Shaping a minibinder for an Alkalibacillus DUF4367 protein

The binder covers a surface of strands, loops and a helix on the DUF4367 domain-containing protein from Alkalibacillus, where acidic, hydrophobic and basic side chains lie exposed.

Target sequence: MLIAAGCTNSGDYSKAEEELQNIFGDDLSIMETEGYTLIDAHVRYDSQGDQVDEARLIYSDIPRVGDLAASEEEIESKEERDRLEYLYGPYEGEEKIRVAVSYFDEVTAPYLDPNESFEVISVGEHDAYVNQTTDRIQIYIPVDDWLYEVVSSEANVSEDELLTYMEMVVN

Starting 81-residue minibinder: MPLTRKELRAIKFYLKLVSFNNPFEDITSPQIYDMNINGKDYELTVYRDDDDIFLDVTVDGIIHKYEIIIDDGSFRLEKVQ

Folding the sequences together gives this model.
């Protein structure tokens, strides 16, 4: 009888998840939680244009995706101009949470310094580096060779809420 | 010889950290930073020319020039020819 709750998300991001896993490893997953819907997943290429530099997942506080945020022509133009490739969407919606994944290695690790701008807290088996301004909350979580970044554009979102959202991508 | 991908990744990450509290769009004078990457010293100069934002990376007496292009709450580096 009860199938209504799980029968649709408004879009199917399973292919985007598979493509991201091919790049960033099988442990990466795309998850939607109550209150937040994925509207955009894309990869950005480095300055030479032939290697992925980072991936981004954009979430909005809408119950499901609607129309694309731009025409196919506008999307293709942006992909070429900005050296990115959309894997899902982009759908209309206001960005509330952004998750980014990039490389983390011996040349980046020294710059996550807990004595500077970051408070360090434990999230499961990982360390989270938290920086909060009056307008934004930013969290970095290094996991093996990857660096996850979560940013909220809502200044009043609590640190605990952001850490819960980080568990959406980092299992 | 051009900067390697690993050098550019370190430089981009560092610039991301420093720009979180001091956005590139808001600078009014050149900003100078020092980095050490794998034992070598780099000097980074971020500066504006009108609406354009530039980065000079100096290492071993050679200046590598980039444009910082703001995009959707972040930025990317483009080599200046």
């Amino acid at each position: 009888m009860l199938i209504a709750a799980g029968c649709t998300n408004s879009g199917d991001y399973s292919k985007a998840e598979e493509e991201l896993q091919n790049i960033f490893g099988d442990d990466l997953s795309i998850m939607e939680t109550e209150g937040y819907t994925l509207i955009d997943a894309h990869v950005r290429y480095d300055s030479q244009g032939d290697q992925v530099d980072e991936a981004r997942l954009i979430y909005s506080d809408i119950p499901r995706v609607g129309d694309l945020a731009a025409s196919e022509e506008e999307i293709e133009s942006k992909e070429e101009r900005d050296r990115l490739e959309y894997l899902y969407g982009p759908y209309e919606g206001e960005e509330k949470i952004r998750v980014a994944v990039s490389y983390f290695d011996e040349v980046t690790a020294p710059y996550l310094d807990p004595n500077e701008s970051f408070e360090v807290i434990s999230v499961g088996e990982h360390d989270a580096y938290v920086n909060q301004t009056t307008d934004r909350i930013q969290i970095y979580i290094p996991v093996d060779d990857w660096l996850y970044e979560v940013v909220s554009s809502e200044a009043n979102v609590s640190e605990d809420e952001l850490l819960t959202y980080m568990e959406m991508v980092v299992n | 010889m051009p900067l390697t991908r690993k050098e550019l990744r370190a430089i981009k990450f560092y610039l991301k950290l420093v720009s979180f509290n001091n956005p590139f769009e808001d600078i009014t004078s050149p900003q100078i930073y020092d980095m050490n990457i794998n034992g070598k010293d780099y000097e980074l100069t971020v500066y504006r020319d009108d609406d354009d934002i530039f980065l000079d990376v100096t290492v071993d007496g050679i200046i590598h020039k980039y444009e910082i292009i703001i995009d959707d709450g972040s930025f990317r580096l483009e080599k200046v020819q």

All structures and binding effects here are computed, and only experiments could confirm them. Each trial changes the binder's best version so far, called the baseline.

What happens with Phe20Met in the first helix and Leu77Arg in the fifth strand? The design is predicted to bind far worse. Binder Phe20 had rested against target Asn131, Thr133, Arg136 and Gln138, while binder Leu77 grazed target Arg83. An arginine there might be repelled, but the variant cannot be placed reliably on the target, so the cause stays uncertain.

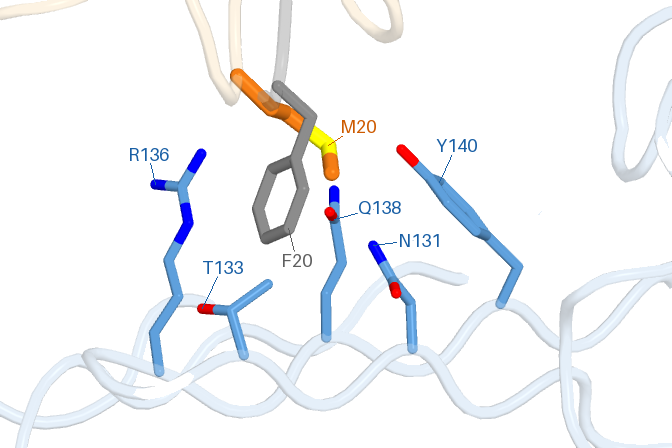
Phe20Met near target Asn131, Thr133, Arg136 and Gln138, with the old side chain gray, the new one orange and target residues blue. Only one of the repeated predictions is pictured each time, with dashes for its possible hydrogen bonds; the text follows the consensus of the predictions, so the two can differ.

How do Phe13His and Leu77Phe fare? Predicted binding is worse. Binder Phe13 nestles among target Thr108, Tyr111, Leu112, Tyr140 and Leu147. Histidine adds a hydrogen bond to the Tyr111 backbone but loses Leu147, and may be too polar for this greasy patch. Binder Phe77 only brushes target Ser47.

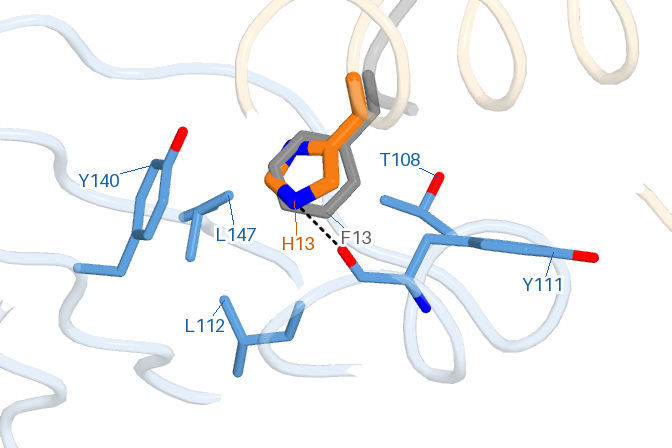
Phe13His among target Thr108, Tyr111, Leu112, Tyr140 and Leu147.

What about Ala10Gly and Phe20Leu, both in the first helix? The pair is predicted to bind better and becomes the baseline. Binder Leu20 keeps target Gln138 and trades the ring's other partners for target Phe118, a plausible hydrophobic match. Binder Gly10 gives up most contact with target Val107. Either change could be responsible.

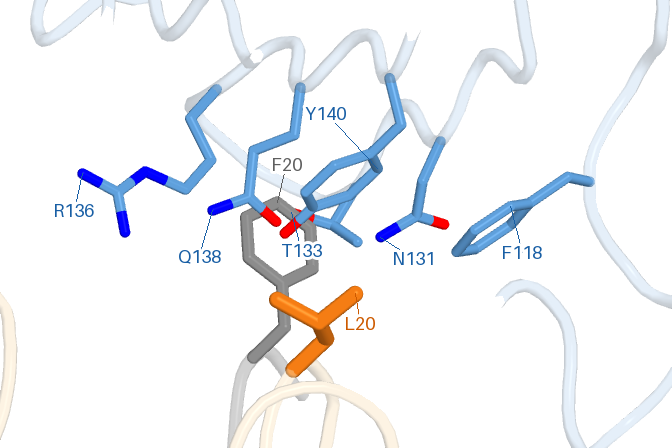
Phe20Leu beside target Phe118, Asn131, Arg136 and Gln138.

What follows from Glu7Gln, Gly10Ala and Asn38Arg? This variant is predicted to bind worse. Binder Arg38, in a loop, gains a salt bridge to target Glu106, and both it and binder Ala10 lean on target Val107. Binder Lys6 stops packing against Glu106, while position 7 has no lasting contact either way. These contacts do not readily explain the decline.

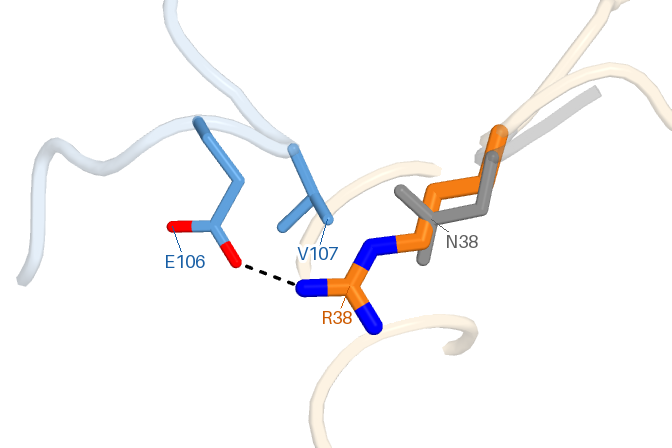
Asn38Arg beside target Glu106 and Val107.

How does the baseline respond to Leu17Ile and Asn38Tyr? It is predicted to bind better, and both changes are kept. In the helix, binder Ile17 retains target Phe118 and Tyr140 and exchanges Pro114 for Leu112. Where asparagine only skimmed target Glu106, binder Tyr38 hydrogen-bonds to it and lies against it and Val107. Binder Arg9 also settles onto target Val107 and Thr108, suggesting a closer fit along this target loop.

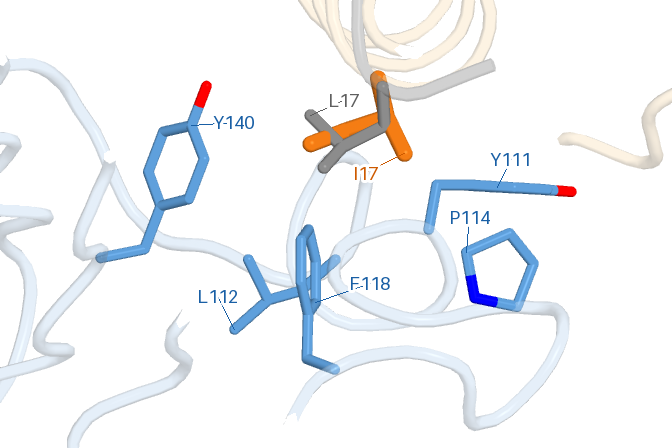
Leu17Ile among target Leu112, Pro114, Phe118 and Tyr140.

What do Tyr14Ile, Ile17Leu and Asp71Ser do together? They make predicted binding worse. Binder Ile14 still meets target Tyr111, but binder Leu17 loses target Leu112. In the fourth strand, binder Ser71 replaces a salt bridge to target Arg44 with a hydrogen bond to target Asp82. Looser helix packing may contribute, though no change is isolated.

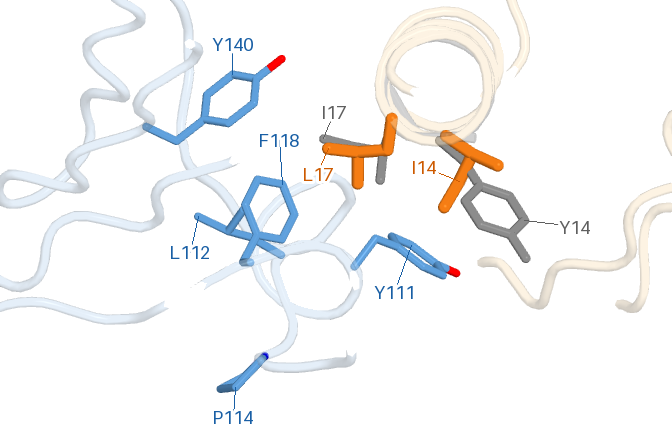
Ile17Leu and Tyr14Ile near target Tyr111, Leu112, Phe118 and Tyr140.

Near the binder's C-terminus, what comes of Asp72Ser, Arg76Tyr and Glu78Ala? The result is predicted to bind worse. Binder Ser72 keeps its backbone hydrogen bonds but loses salt bridges to target Arg44 and Lys78, and binder Ala78 loses target Arg83. Binder Tyr76 adds packing but swaps a salt bridge with target Asp82 for a hydrogen bond. The lost charge pairs probably outweigh the packing.

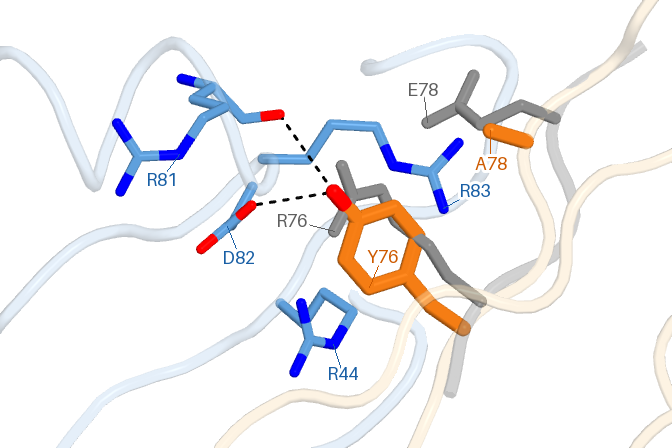
Arg76Tyr and Glu78Ala near target Arg44, Arg81, Asp82 and Arg83.

What is the effect of Gly10Leu, Ile17Phe and Tyr38Pro? Binding is predicted to be far worse. Binder Leu10 presses on target Asp105, Val107 and Thr108, and binder Phe17 reaches target Leu147, but proline forfeits the tyrosine's contacts. Binder Lys6 and Arg9 also lose their salt bridges to target Glu106 and Asp105, so the added bulk may displace the helix.

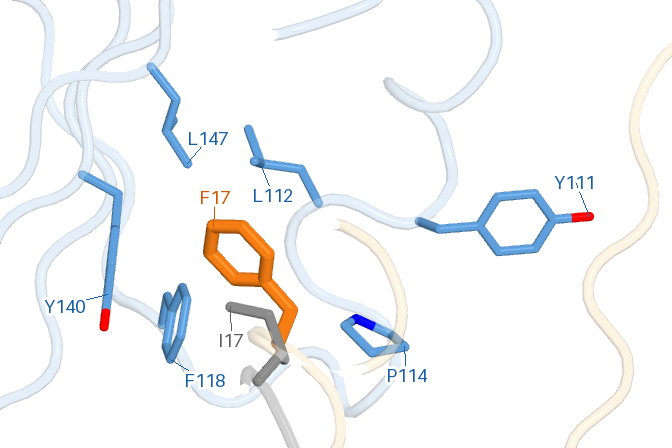
Ile17Phe among target Leu112, Phe118, Tyr140 and Leu147.

How do Leu20Gln and Glu78Gln compare with the baseline? The pair is predicted to bind worse. Binder Gln20 hydrogen-bonds to target Gln138 but leaves Phe118, and neutral binder Gln78 loses the salt bridge to target Arg83. The hydrogen bond seems a poor return for a hydrophobic contact and a charge pair.

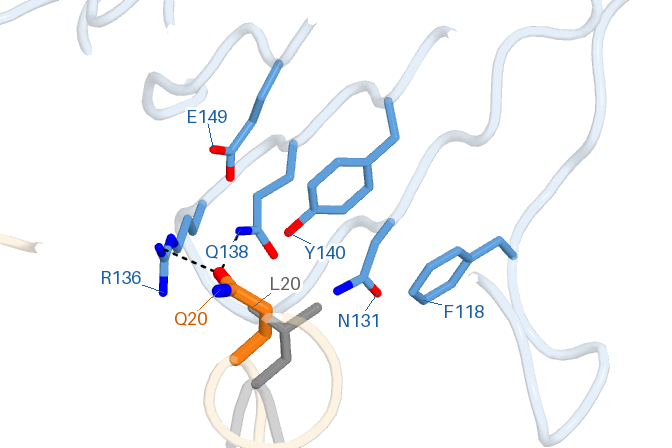
Leu20Gln near target Phe118, Gln138 and Tyr140.

Where do Asn36Glu, Asp71Ser and Gly73Asp lead? This design is predicted to bind better, and all three carry forward. Where glycine hardly reached target Arg98, binder loop residue Asp73 forms salt bridges with target Arg98 and Arg136 and a backbone hydrogen bond with Arg56. Binder Glu36, in the first strand, keeps its backbone bond to target Tyr111, while binder Ser71 surrenders the bridge to target Arg44. Asp73 is the likeliest contributor, though it is not tested alone.

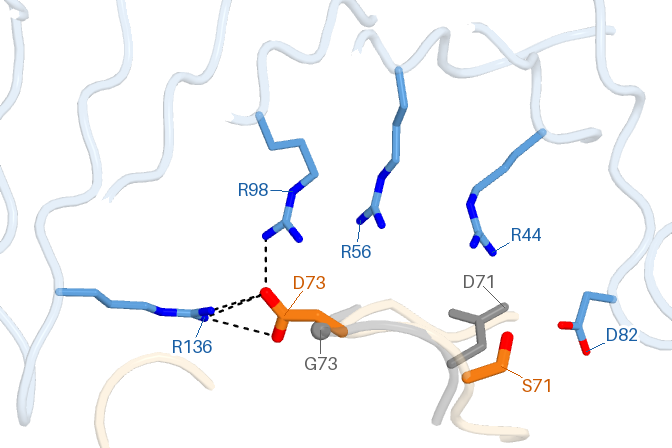
Gly73Asp and Asp71Ser near target Arg44, Arg56, Arg98 and Arg136.

What happens with Gly10Phe and Glu78Asp? Predicted binding is worse. Binder Asp78 preserves the bridge to target Arg83. Binder Phe10 lies against target Asp105, Val107 and Thr108, while binder Lys6 and Arg9 lose their bridges to target Glu106 and Asp105. This echoes the leucine variant and suggests crowding.

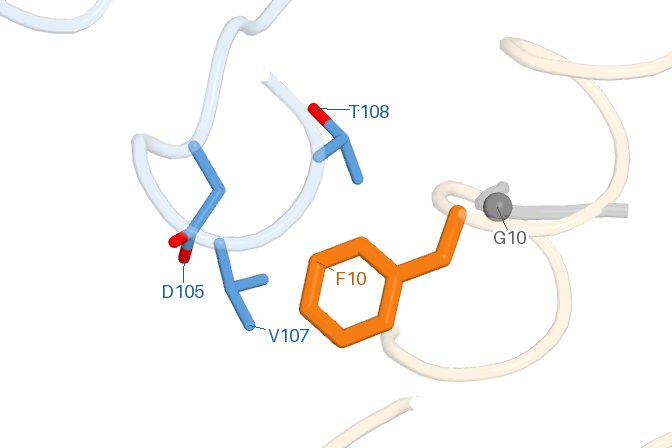
Gly10Phe beside target Asp105, Val107 and Thr108.

What if Glu78Asp comes with Asp73Ser instead? The design is predicted to bind about the same, and the baseline stays. Binder Asp78 again pairs with target Arg83. Binder Ser73 loses its salt bridges but keeps the backbone bond to target Arg56, so the earlier gain may owe less to charge than it appeared.

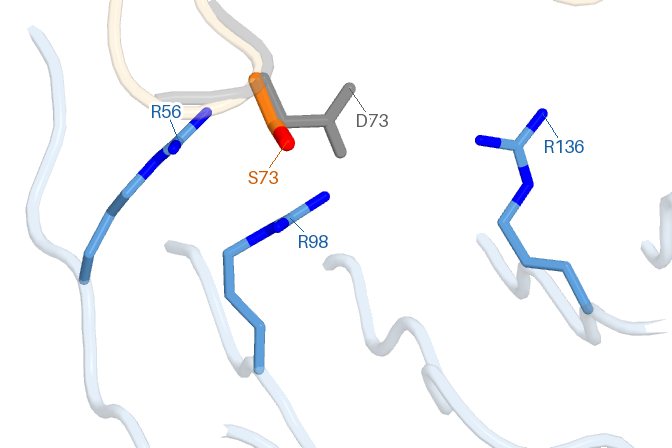
Asp73Ser near target Arg56, Arg98 and Arg136.

How do the helix changes Arg9Leu and Lys12Asn turn out? They are predicted to make binding far worse. Binder Leu9 still touches target Val107 and Thr108 but loses Tyr103 and the salt bridge to Asp105. Binder Asn12 drops the bridge to target Asp53. This acidic region appears to need long, positive side chains.

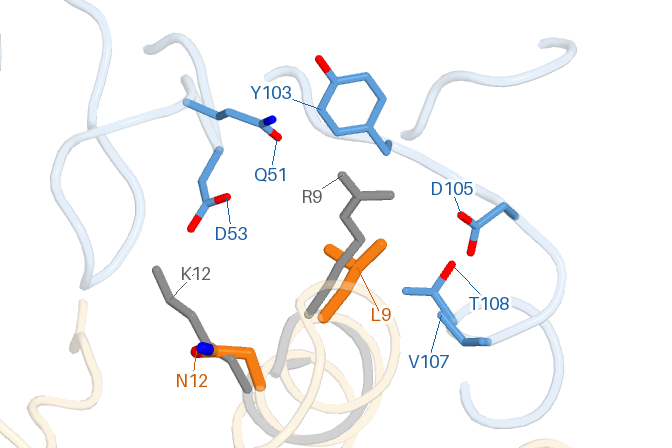
Arg9Leu and Lys12Asn near target Asp53, Tyr103, Asp105 and Val107.

What about Arg5Leu and Gly10Ala in the same helix? This pair is predicted to bind worse. Binder Arg5 bridged target Asp46 and Asp50 and hydrogen-bonded to Gln48 and Gln51, whereas leucine merely rests on Gln51. Binder Ala10 meets target Val107, and binder Arg9 loses its bridge to target Asp105. Lost charge pairing is a likely cause.

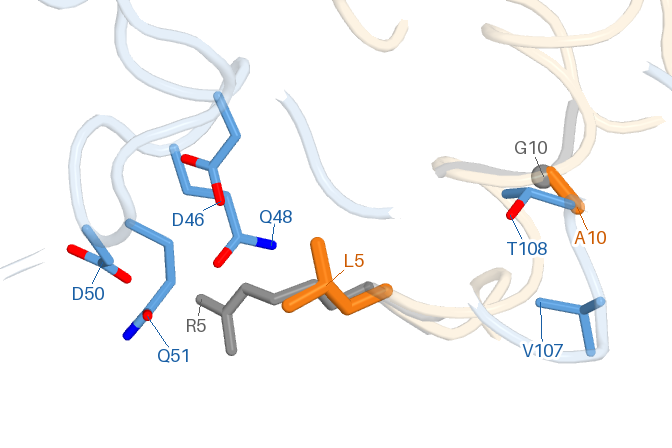
Arg5Leu and Gly10Ala near target Asp46, Asp50, Gln51 and Val107.

What results from Asp72Gly and Arg76Phe? Predicted binding is essentially unchanged, so neither is kept. Binder Gly72 loses the bridges to target Arg44 and Lys78, while binder Phe76 stays against target Arg83. The old residues also sat near like charges, target Asp82 and Arg83 respectively, and relieving that repulsion may offset the losses.

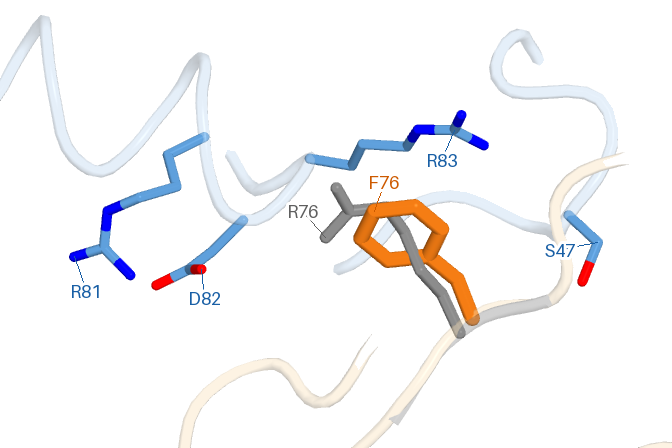
Arg76Phe near target Arg81, Asp82 and Arg83.

How does the helix fare with Arg9Val and Lys16Arg? The variant is predicted to bind worse. Binder Val9 retains only target Val107. Binder Arg16 keeps the bridge to target Glu149 but loses Glu54 and Tyr140, and approaches target Arg56, Arg98 and Arg136. Both lost bridges and new repulsion could contribute.

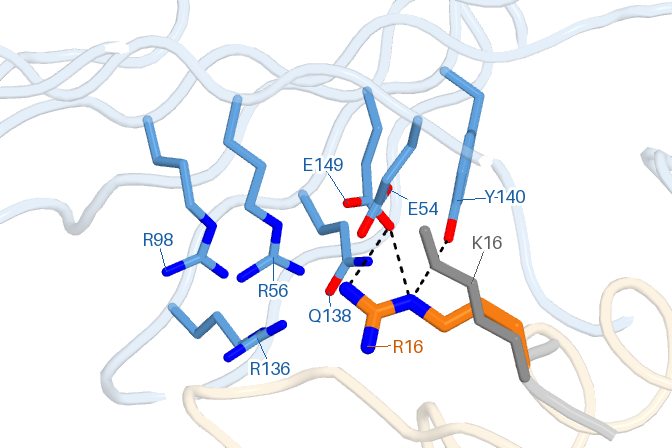
Lys16Arg among target Glu54, Arg56, Arg98, Arg136 and Glu149.

What do Gly10Ala and Tyr38Arg bring? Binding is predicted to be worse. Binder Arg38 exchanges tyrosine's hydrogen bond and packing with target Glu106 for a salt bridge. Binder Ala10 contacts target Val107 as binder Arg9 leaves it, and binder Ile17 and Leu20 lose target Leu112 and Phe118 respectively. Even a methyl group may shift the helix, though the changes cannot be separated.

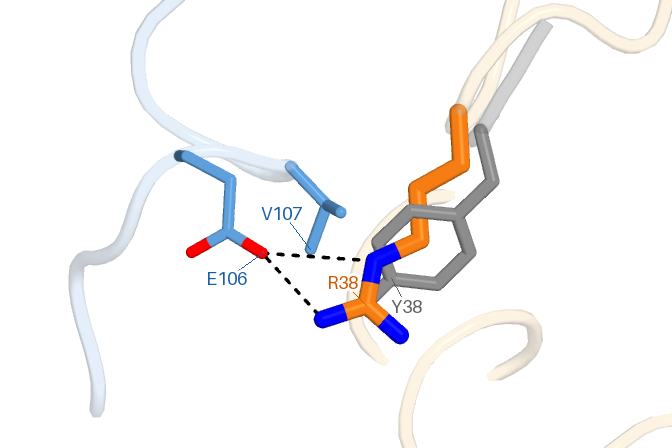
Tyr38Arg beside target Glu106 and Val107.

The best design overall carries Ala10Gly, Leu17Ile, Phe20Leu, Asn36Glu, Asn38Tyr, Asp71Ser and Gly73Asp. It is predicted to bind far better than the start, and its interface is modelled with confidence.

Final sequence: MPLTRKELRGIKFYLKIVSLNNPFEDITSPQIYDMEIYGKDYELTVYRDDDDIFLDVTVDGIIHKYEIIISDDSFRLEKVQ

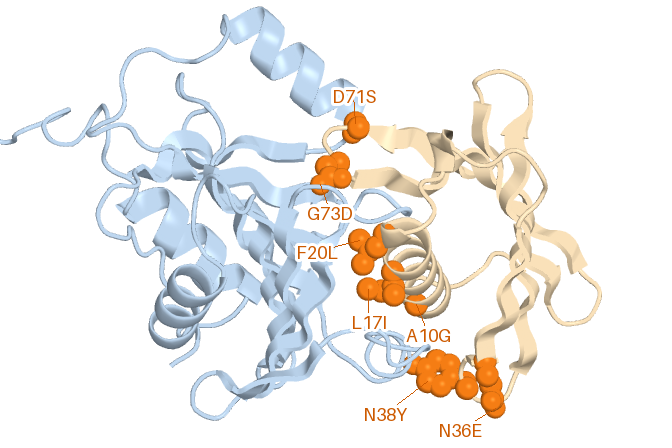
The final complex, with the target pale blue, the binder pale orange and side chains that differ from the start as orange spheres.

Against this target, the predictions favor a binder helix that combines positive charge with hydrophobic packing. Binder Arg5, Lys6, Arg9, Lys12 and Lys16 pair with the target's acidic residues. Aromatic Phe13 and Tyr14 and aliphatic Ile17 and Leu20 on the binder cover the patch around target Tyr111, Leu112, Phe118 and Tyr140. Beside target Glu106 and Val107, the favored binder residues are glycine at 10 and tyrosine at 38.

Toward the target's basic region, the predictions favor an acid at binder position 78 and are more tolerant at 72, 73 and 76, where some salt bridges can go at little cost. They disfavor neutralizing the helix's positive residues, placing polar side chains at 13 or 20, and enlarging position 10. Because every trial combines changes, each of these preferences remains an inference.